The target was a globin domain-containing protein from Rhabditomorpha: MEDLHLTSEEKDMIKRSWKVLQKNLNQTAICIFEMIFTQSPDAKQLFPFMRISQSTKSREMEFHALRFMQVLESVVKFLNDPTMLNPLCDNLGRIHGRLSETRGFRTHHWSVFVECTLFHLRRVLAKENEFSELQLLDQTILCWRSILLALIERMKKFDEAPIVLLRAFSTH

The starting binder was an antibody Fv: VH: QVQLQESGPGLVAPSQSLSITCTVSGFSLTDDDVNWVRQPPGKGLEWLGMIESGGSTNYNSALKSRLSISKDNSKSQVFLKMNSLHTDDTARYYCARESFQILDYWGQGTTLTVSS VL: DIVLTQSPASLSASVGETVTITCRASGNVFNDLAWYQQKQGKSPQLLVYYASMLADGVPSRFSGSGSGTQYSLKINSLQPEDFGSYYCQHALRFPYTFGGGTKLEIK

In silico complex, binder last:
Amino acid sequence: MEDLHLTSEEKDMIKRSWKVLQKNLNQTAICIFEMIFTQSPDAKQLFPFMRISQSTKSREMEFHALRFMQVLESVVKFLNDPTMLNPLCDNLGRIHGRLSETRGFRTHHWSVFVECTLFHLRRVLAKENEFSELQLLDQTILCWRSILLALIERMKKFDEAPIVLLRAFSTH
Amino acid sequence: QVQLQESGPGLVAPSQSLSITCTVSGFSLTDDDVNWVRQPPGKGLEWLGMIESGGSTNYNSALKSRLSISKDNSKSQVFLKMNSLHTDDTARYYCARESFQILDYWGQGTTLTVSS
Amino acid sequence: DIVLTQSPASLSASVGETVTITCRASGNVFNDLAWYQQKQGKSPQLLVYYASMLADGVPSRFSGSGSGTQYSLKINSLQPEDFGSYYCQHALRFPYTFGGGTKLEIK
């Protein structure tokens, strides 16, 4: 997380936006994963719950989506010292490296995760009066994009697989 | 159905070496990791180490000079080897499957007694 | 190494009571924490993973909570089959470690 450089104003945007986002964490996370699976159906093979009955699938999807939101909450908590997140990122990177080897995790999956996440963060924030001005909303989403890219870059440093995912992702 | 079963020598003299075999079924060793955990009589659980689906190993820091974990994917077997046994190594030895960092299935364990 | 300290080391309770067991980590484990139940003479069994997710087949009277360095396992309406030992375990980084255990005895 050494590459994450936010100004004091940008950190404040993230903290204020998180206060809005956390009100509906489960619903937002569900929407993100539903969009991921719609835009990239092959991503279903990455998640064991997508191979089980629909009722079990729904419950486990909610739990895995909540795990993703727990990661984002940790990022907000450590904005002033993002290197405290390095153990979490290295853990997630080790898990991801195995998915690349065993379940077909590929470059487009990072792109889909980031874009679907940013879409729903924007959707939820745009409903709040505090973020109704387009310039503030755009700046806040760019800060979240920087955070997501820094997480992915750190996770990829742990994974020795020859994946050039983050560079392709950054040029979009 | 996921199953793990440990087998070992039962009784070994001090200073000798141990080899325990974990035979697995219901999953592939190329997909999931296997961990080794021991429990001395009347005591708690101690993590010994693990072998990843890709073959990399990680060990308990205090024991790593004496431990070796290996596997044979085609035979669905994982091997724990421990050198220079002490009476303190008397314990029940378990293997357990790790999937997504969760030890979700455990073998029944096999007891090792180190006695002179 | 991350050290997990469980409290209490032993606990006696009556059927129908609610008990809470705690696990304190020497460093942040970021919810990468599991709880296991071990009945006398049996292998450990997974109860909770990622701090709060119940494993399949685990009764809803069990619940996990916590974050950071402080985690808890709660058993509502204690049943006779719940006696045994309970262990927390983290998988954030190597080496993995277990808590020292909590022995739950039914009065």

The site was mostly helical, with an adjoining loop. In the starting model, heavy-chain Asp33 and Glu52 formed salt bridges with target Arg98. Heavy-chain Gln101 and the backbone of light-chain Ala91 and Leu92 hydrogen-bonded to target Asn91. Light-chain Phe30 lay on a largely hydrophobic patch, and light-chain Asp56 paired with target Arg59. Numbering ran sequentially along each chain, without an antibody scheme. No experiment stood behind these structures or binding outcomes; all were predictions.

The first design made light-chain F30S/D32S in CDR-L1. Phe30 had rested on target Ser74, Phe78, Leu85 and Leu88, with a backbone hydrogen bond to Arg67, while Asp32 had grazed target Arg67 and Asn91. Predicted affinity decreased sharply, and the binder could not be placed reliably. Serine probably left the hydrophobic patch uncovered, although either edit could have contributed.

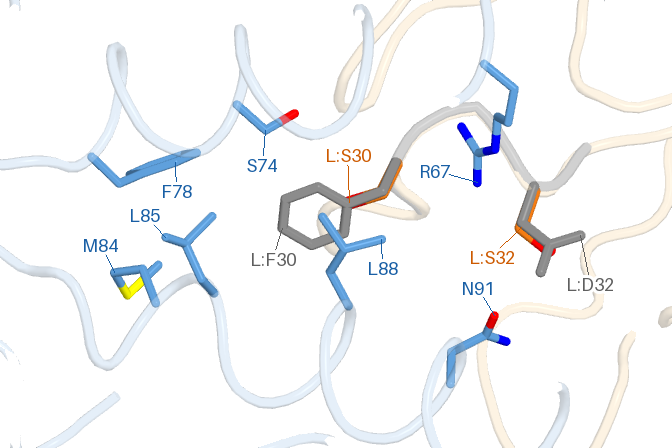
Light-chain F30S/D32S laid onto the earlier pose near target Arg67, Phe78, Leu88 and Asn91, with old side chains gray, new ones orange and target residues blue. Only one of the repeated predictions is pictured each time, with dashes for its possible hydrogen bonds; the text follows the consensus of the predictions, so the two can differ.

Light-chain F94Y/Y96F added a hydroxyl to one CDR-L3 ring and removed it from another. Phe94 had leaned on target Arg94, which Tyr96 only brushed. The design was predicted to bind far worse than the start. No dependable pose emerged; these rings may have needed a precise fit, but their effects could not be separated.

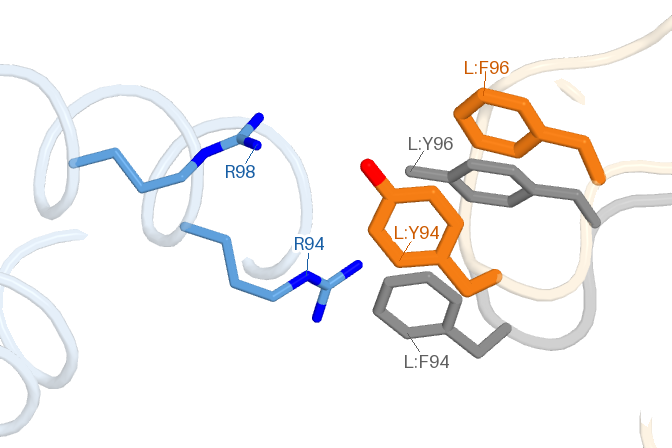
Light-chain F94Y/Y96F beside target Arg94 and Arg98.

Heavy-chain D31L/M50L changed Asp31 in CDR-H1, which had no lasting target contact, and Met50 in CDR-H2, which scarcely reached target Arg98. The pair was predicted to be neutral and was not kept. Leu31 met target Arg103 and Leu50 made no persistent contact, suggesting that this peripheral exchange mattered little overall.

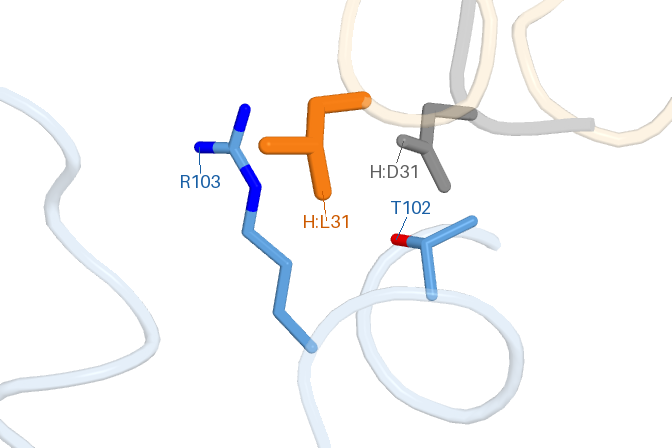
Heavy-chain D31L beside target Thr102 and Arg103.

Heavy-chain T30L altered another CDR-H1 residue with no regular partner on the target. It was predicted to be tolerated, without gain, so the start remained the running best. Leu30 also stayed out of contact, which probably explained the indifference. Elsewhere, target Arg94 lost its packing with light-chain Phe94 and gained a backbone hydrogen bond from light-chain Leu92.

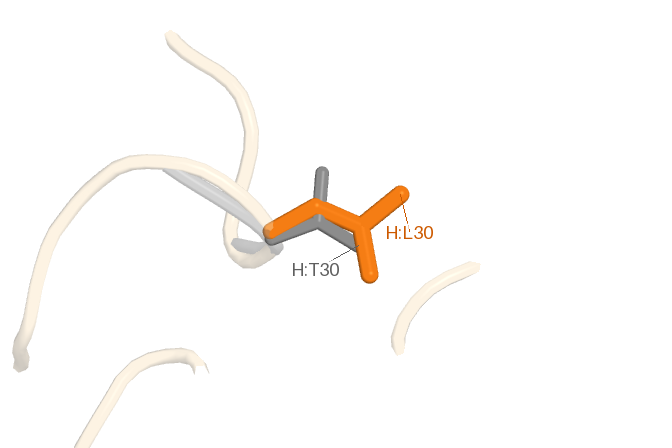
Heavy-chain T30L, with the old binder laid onto the new pose and no target residue near enough to draw.

Light-chain F94Q replaced the ring lying against target Arg94 with a polar amide. This was predicted to weaken binding greatly, and the model gave no trustworthy pose. The single edit showed that position 94 was sensitive. Since the preceding design had shed the ring's Arg94 contact without net cost, Phe94 may have mattered more for supporting CDR-L3.

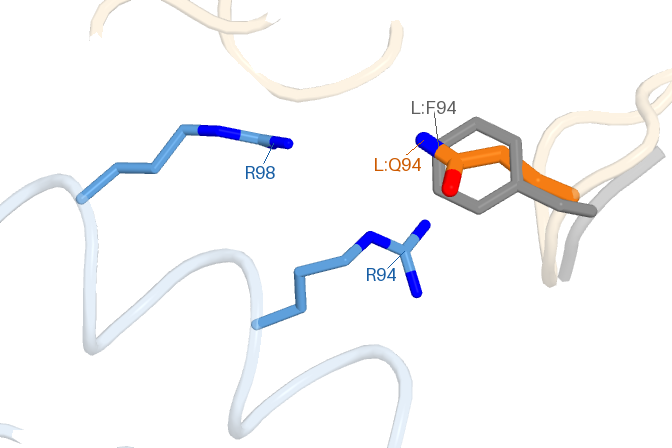
Light-chain F94Q laid onto the earlier pose, near target Arg94 and Arg98.

The next design combined heavy-chain Q101L/light-chain F30Y. Gln101, in CDR-H3, had hydrogen-bonded to target Asn91 and touched Ile95, while Phe30 had covered the patch around target Phe78. The combination was predicted to be highly damaging and left the pose uncertain. Leucine could not supply the amide's hydrogen bond, and a tyrosine hydroxyl may have suited the nonpolar patch poorly; neither explanation was isolated.

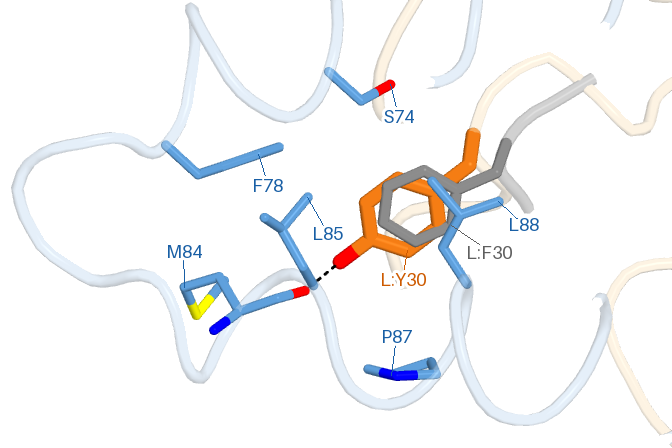
Light-chain F30Y among target Ser74, Phe78, Leu85 and Leu88.

Heavy-chain F100M, in CDR-H3, exchanged a ring resting on target Pro48 for a flexible hydrophobic chain. It was predicted to strengthen binding and became the running best. The pose shifted, Met100 settled against target Ile95, and light-chain Phe94 left target Arg94. Methionine's flexibility plausibly allowed the antibody to seat itself better.

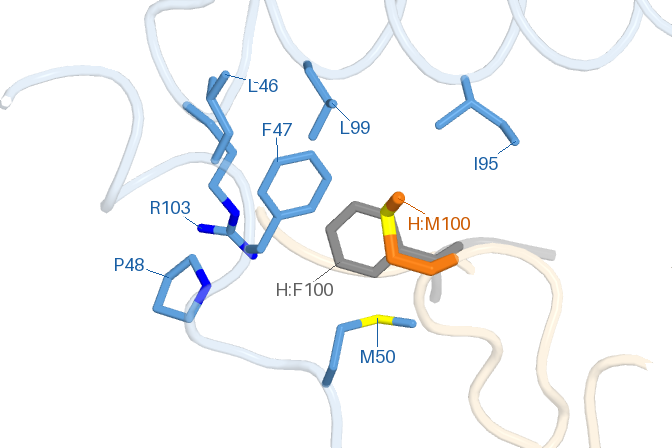
Heavy-chain F100M with target Pro48, Met50, Ile95 and Leu99.

On that background, heavy-chain E52Q/light-chain D56N turned acids into amides. In the running best, Glu52 of CDR-H2 lay against target Arg98, and Asp56 of CDR-L2 had no stable contact. Predicted affinity decreased steeply, with no reliable placement of the binder. Losing negative charge beside Arg98 was the likelier cause, though the paired edits left this unproven.

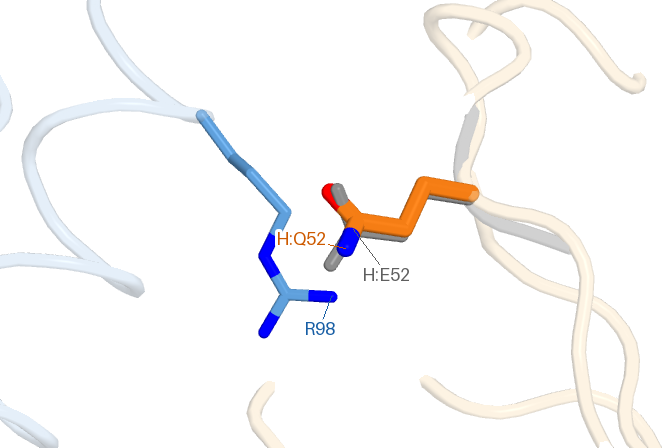
Heavy-chain E52Q laid onto the earlier pose beside target Arg98.

Light-chain Y50F removed a hydroxyl in CDR-L2, where Tyr50 had contacted target Phe63 and Arg67 and made a backbone hydrogen bond to Gln70. The edit was predicted to be beneficial and joined heavy-chain F100M in the running best. Phe50 kept the same contacts, so they did not explain the gain. Perhaps the hydroxyl had been costly to bury.

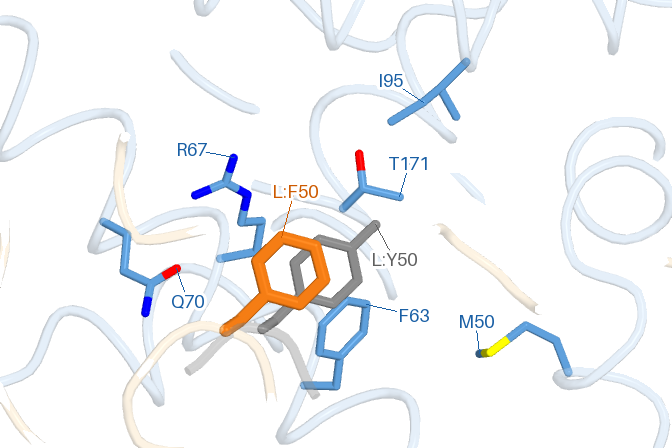
Light-chain Y50F with target Phe63, Arg67 and Gln70.

Heavy-chain S53Q lengthened a CDR-H2 side chain that hydrogen-bonded to target Arg98. Predicted affinity was essentially unchanged, and the edit was not carried forward. Gln53 preserved the bond and reached target Thr102, while heavy-chain Met100 regained a contact with target Ile95 that had lapsed. Either polar residue apparently served, and extra contacts alone brought no advantage.

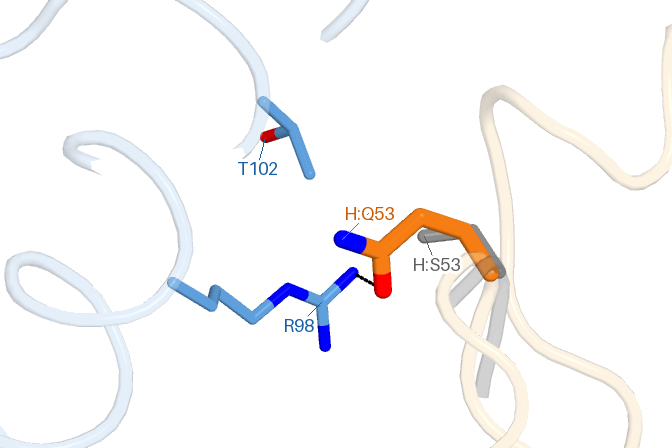
Heavy-chain S53Q beside target Arg98 and Thr102.

In heavy-chain E52F/light-chain D32E, the original Glu52 had lain along target Arg98, and Asp32 had by now been hydrogen-bonding to target Asn91. The design was predicted to bind much worse. Phe52 still touched Arg98, and Glu32 kept the Asn91 bond while adding a salt bridge to target Arg67. However, light-chain Phe30 lost its Arg67 bond and its contact with target Leu85, and light-chain Phe50 traded its bond to target Gln70 for packing. Loss of the charge at heavy-chain position 52 again fitted the result, but the longer Glu32 might also have displaced its neighbors.

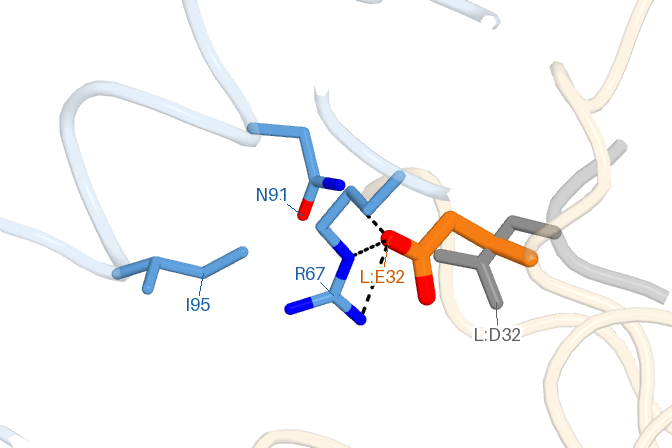
Light-chain D32E with target Arg67, Asn91 and Ile95.

Light-chain S52N enlarged a CDR-L2 residue that only skimmed target Leu66 and Gln70. It was predicted to be strongly deleterious. Asn52 gained a hydrogen bond to Gln70, but light-chain Leu54 lost its backbone bond to target Arg59. Accommodating the larger side chain may have pushed the loop out of position.

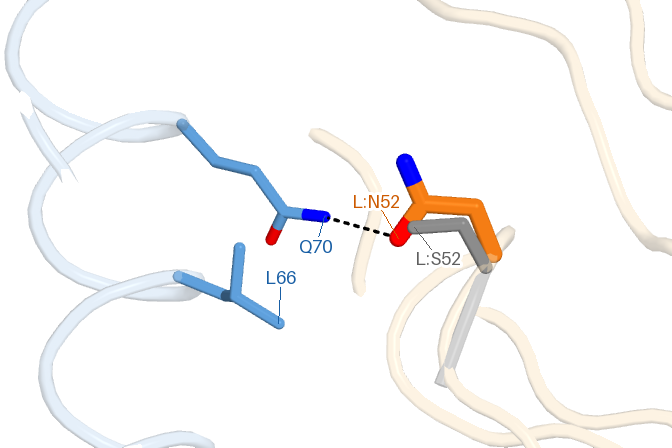
Light-chain S52N beside target Leu66 and Gln70.

Heavy-chain S99N made the same substitution in CDR-H3, at a serine without sustained target contact. It was predicted to weaken binding. Asn99 found no partner either, and the bond between heavy-chain Ser53 and target Arg98 disappeared, suggesting an indirect effect through the shape of the loops.

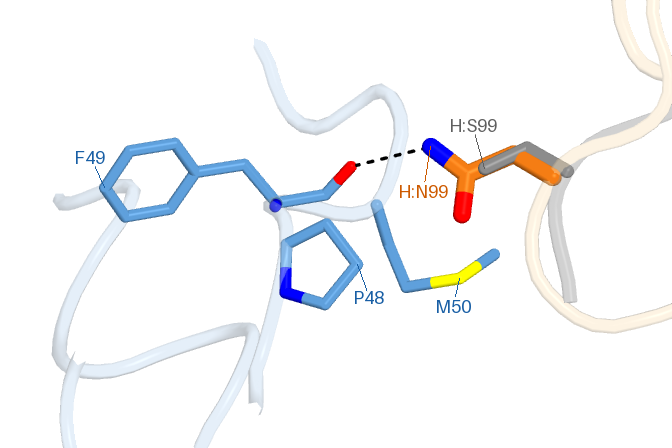
Heavy-chain S99N near target Pro48, Phe49 and Met50.

Heavy-chain D33G removed the CDR-H1 carboxylate that formed a salt bridge with target Arg98. Predicted affinity decreased. Gly33 offered no replacement contact, and heavy-chain Ser53 also lost its bond to Arg98. The aspartate had probably both balanced the arginine's charge and helped position it for neighboring residues.

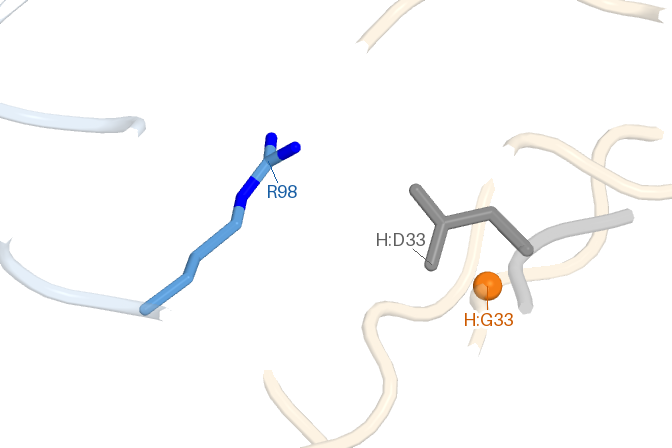
Heavy-chain D33G beside target Arg98.

Heavy-chain M100R/light-chain N31G changed Met100, which sat against target Phe63 in the running best, and Asn31 of CDR-L1, which touched target Gln70. The pair was predicted to be damaging. The pose moved, and neither new residue held a target contact. A charge may have been unwelcome on the hydrophobic surface, or glycine may have loosened CDR-L1.

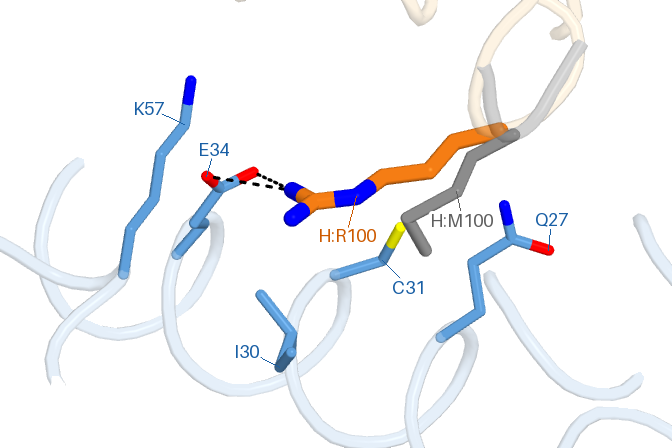
Heavy-chain M100R, with the old binder laid onto the new pose, near target Gln27, Ile30, Glu34 and Lys57.

Light-chain N28L/N31F put hydrophobic residues into CDR-L1, where Asn28 had just reached target Phe78 and Asn31 had rested on target Gln70. The design was predicted to bind better and became the running best. Leu28 now packed against Phe78, and Phe31 retained the Gln70 contact. Across the interface, heavy-chain Asp32 gained a salt bridge with target Arg51, heavy-chain Arg97 bonded to that residue's backbone, and heavy-chain Ile102 met target Ile52. Fuller coverage of the hydrophobic patch and engagement of the target loop probably helped, but neither edit could be credited alone.

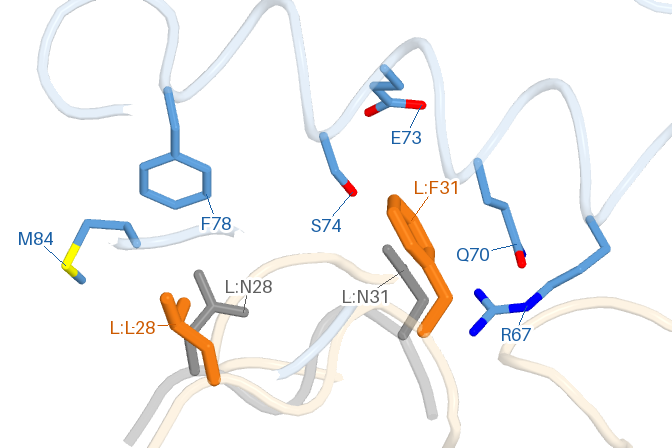
Light-chain N28L/N31F with target Gln70, Glu73, Ser74 and Phe78.

The overall best design carried heavy-chain F100M and light-chain N28L/N31F/Y50F, and was predicted to bind far better than the start: VH: QVQLQESGPGLVAPSQSLSITCTVSGFSLTDDDVNWVRQPPGKGLEWLGMIESGGSTNYNSALKSRLSISKDNSKSQVFLKMNSLHTDDTARYYCARESMQILDYWGQGTTLTVSS VL: DIVLTQSPASLSASVGETVTITCRASGLVFFDLAWYQQKQGKSPQLLVYFASMLADGVPSRFSGSGSGTQYSLKINSLQPEDFGSYYCQHALRFPYTFGGGTKLEIK

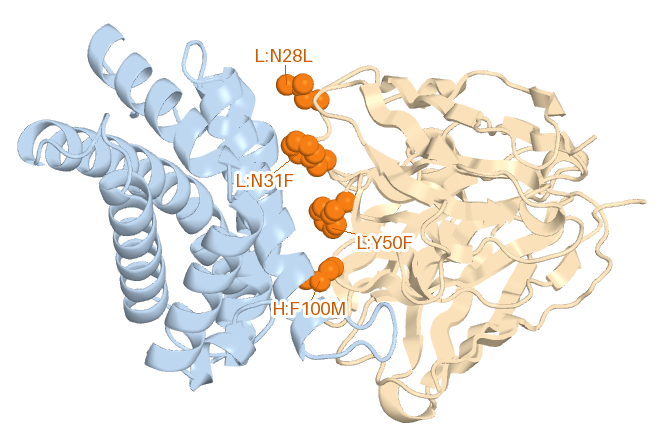
The final complex, with the target pale blue, the binder pale orange and side chains differing from the start shown as orange spheres.

Taken together, the predictions favored hydrophobic coverage of the target helices: light-chain Leu28 and Phe30 around target Phe78, light-chain Phe31 at target Gln70, and light-chain Phe50 against target Phe63 and Arg67. At heavy-chain position 100 they preferred a flexible nonpolar methionine, whose partners varied between models and ended as target Pro48 and Met50. They also favored keeping the polar anchors. Target Arg98 was held by the heavy-chain acids Asp33 and Glu52 and a hydrogen-bonding residue at position 53, and target Asn91 by heavy-chain Gln101 and the CDR-L3 backbone.

The predictions disfavored removing the acids near target Arg98, enlarging light-chain Ser52 or heavy-chain Ser99 to asparagine, and making light-chain Phe30 or Phe94 more polar. Among these preferences, those for heavy-chain positions 52 and 101 and light-chain positions 28, 30 and 31 rested on combined edits and were less certain. An added hydrogen bond or salt bridge was not enough to raise predicted affinity when established contacts were lost along the way.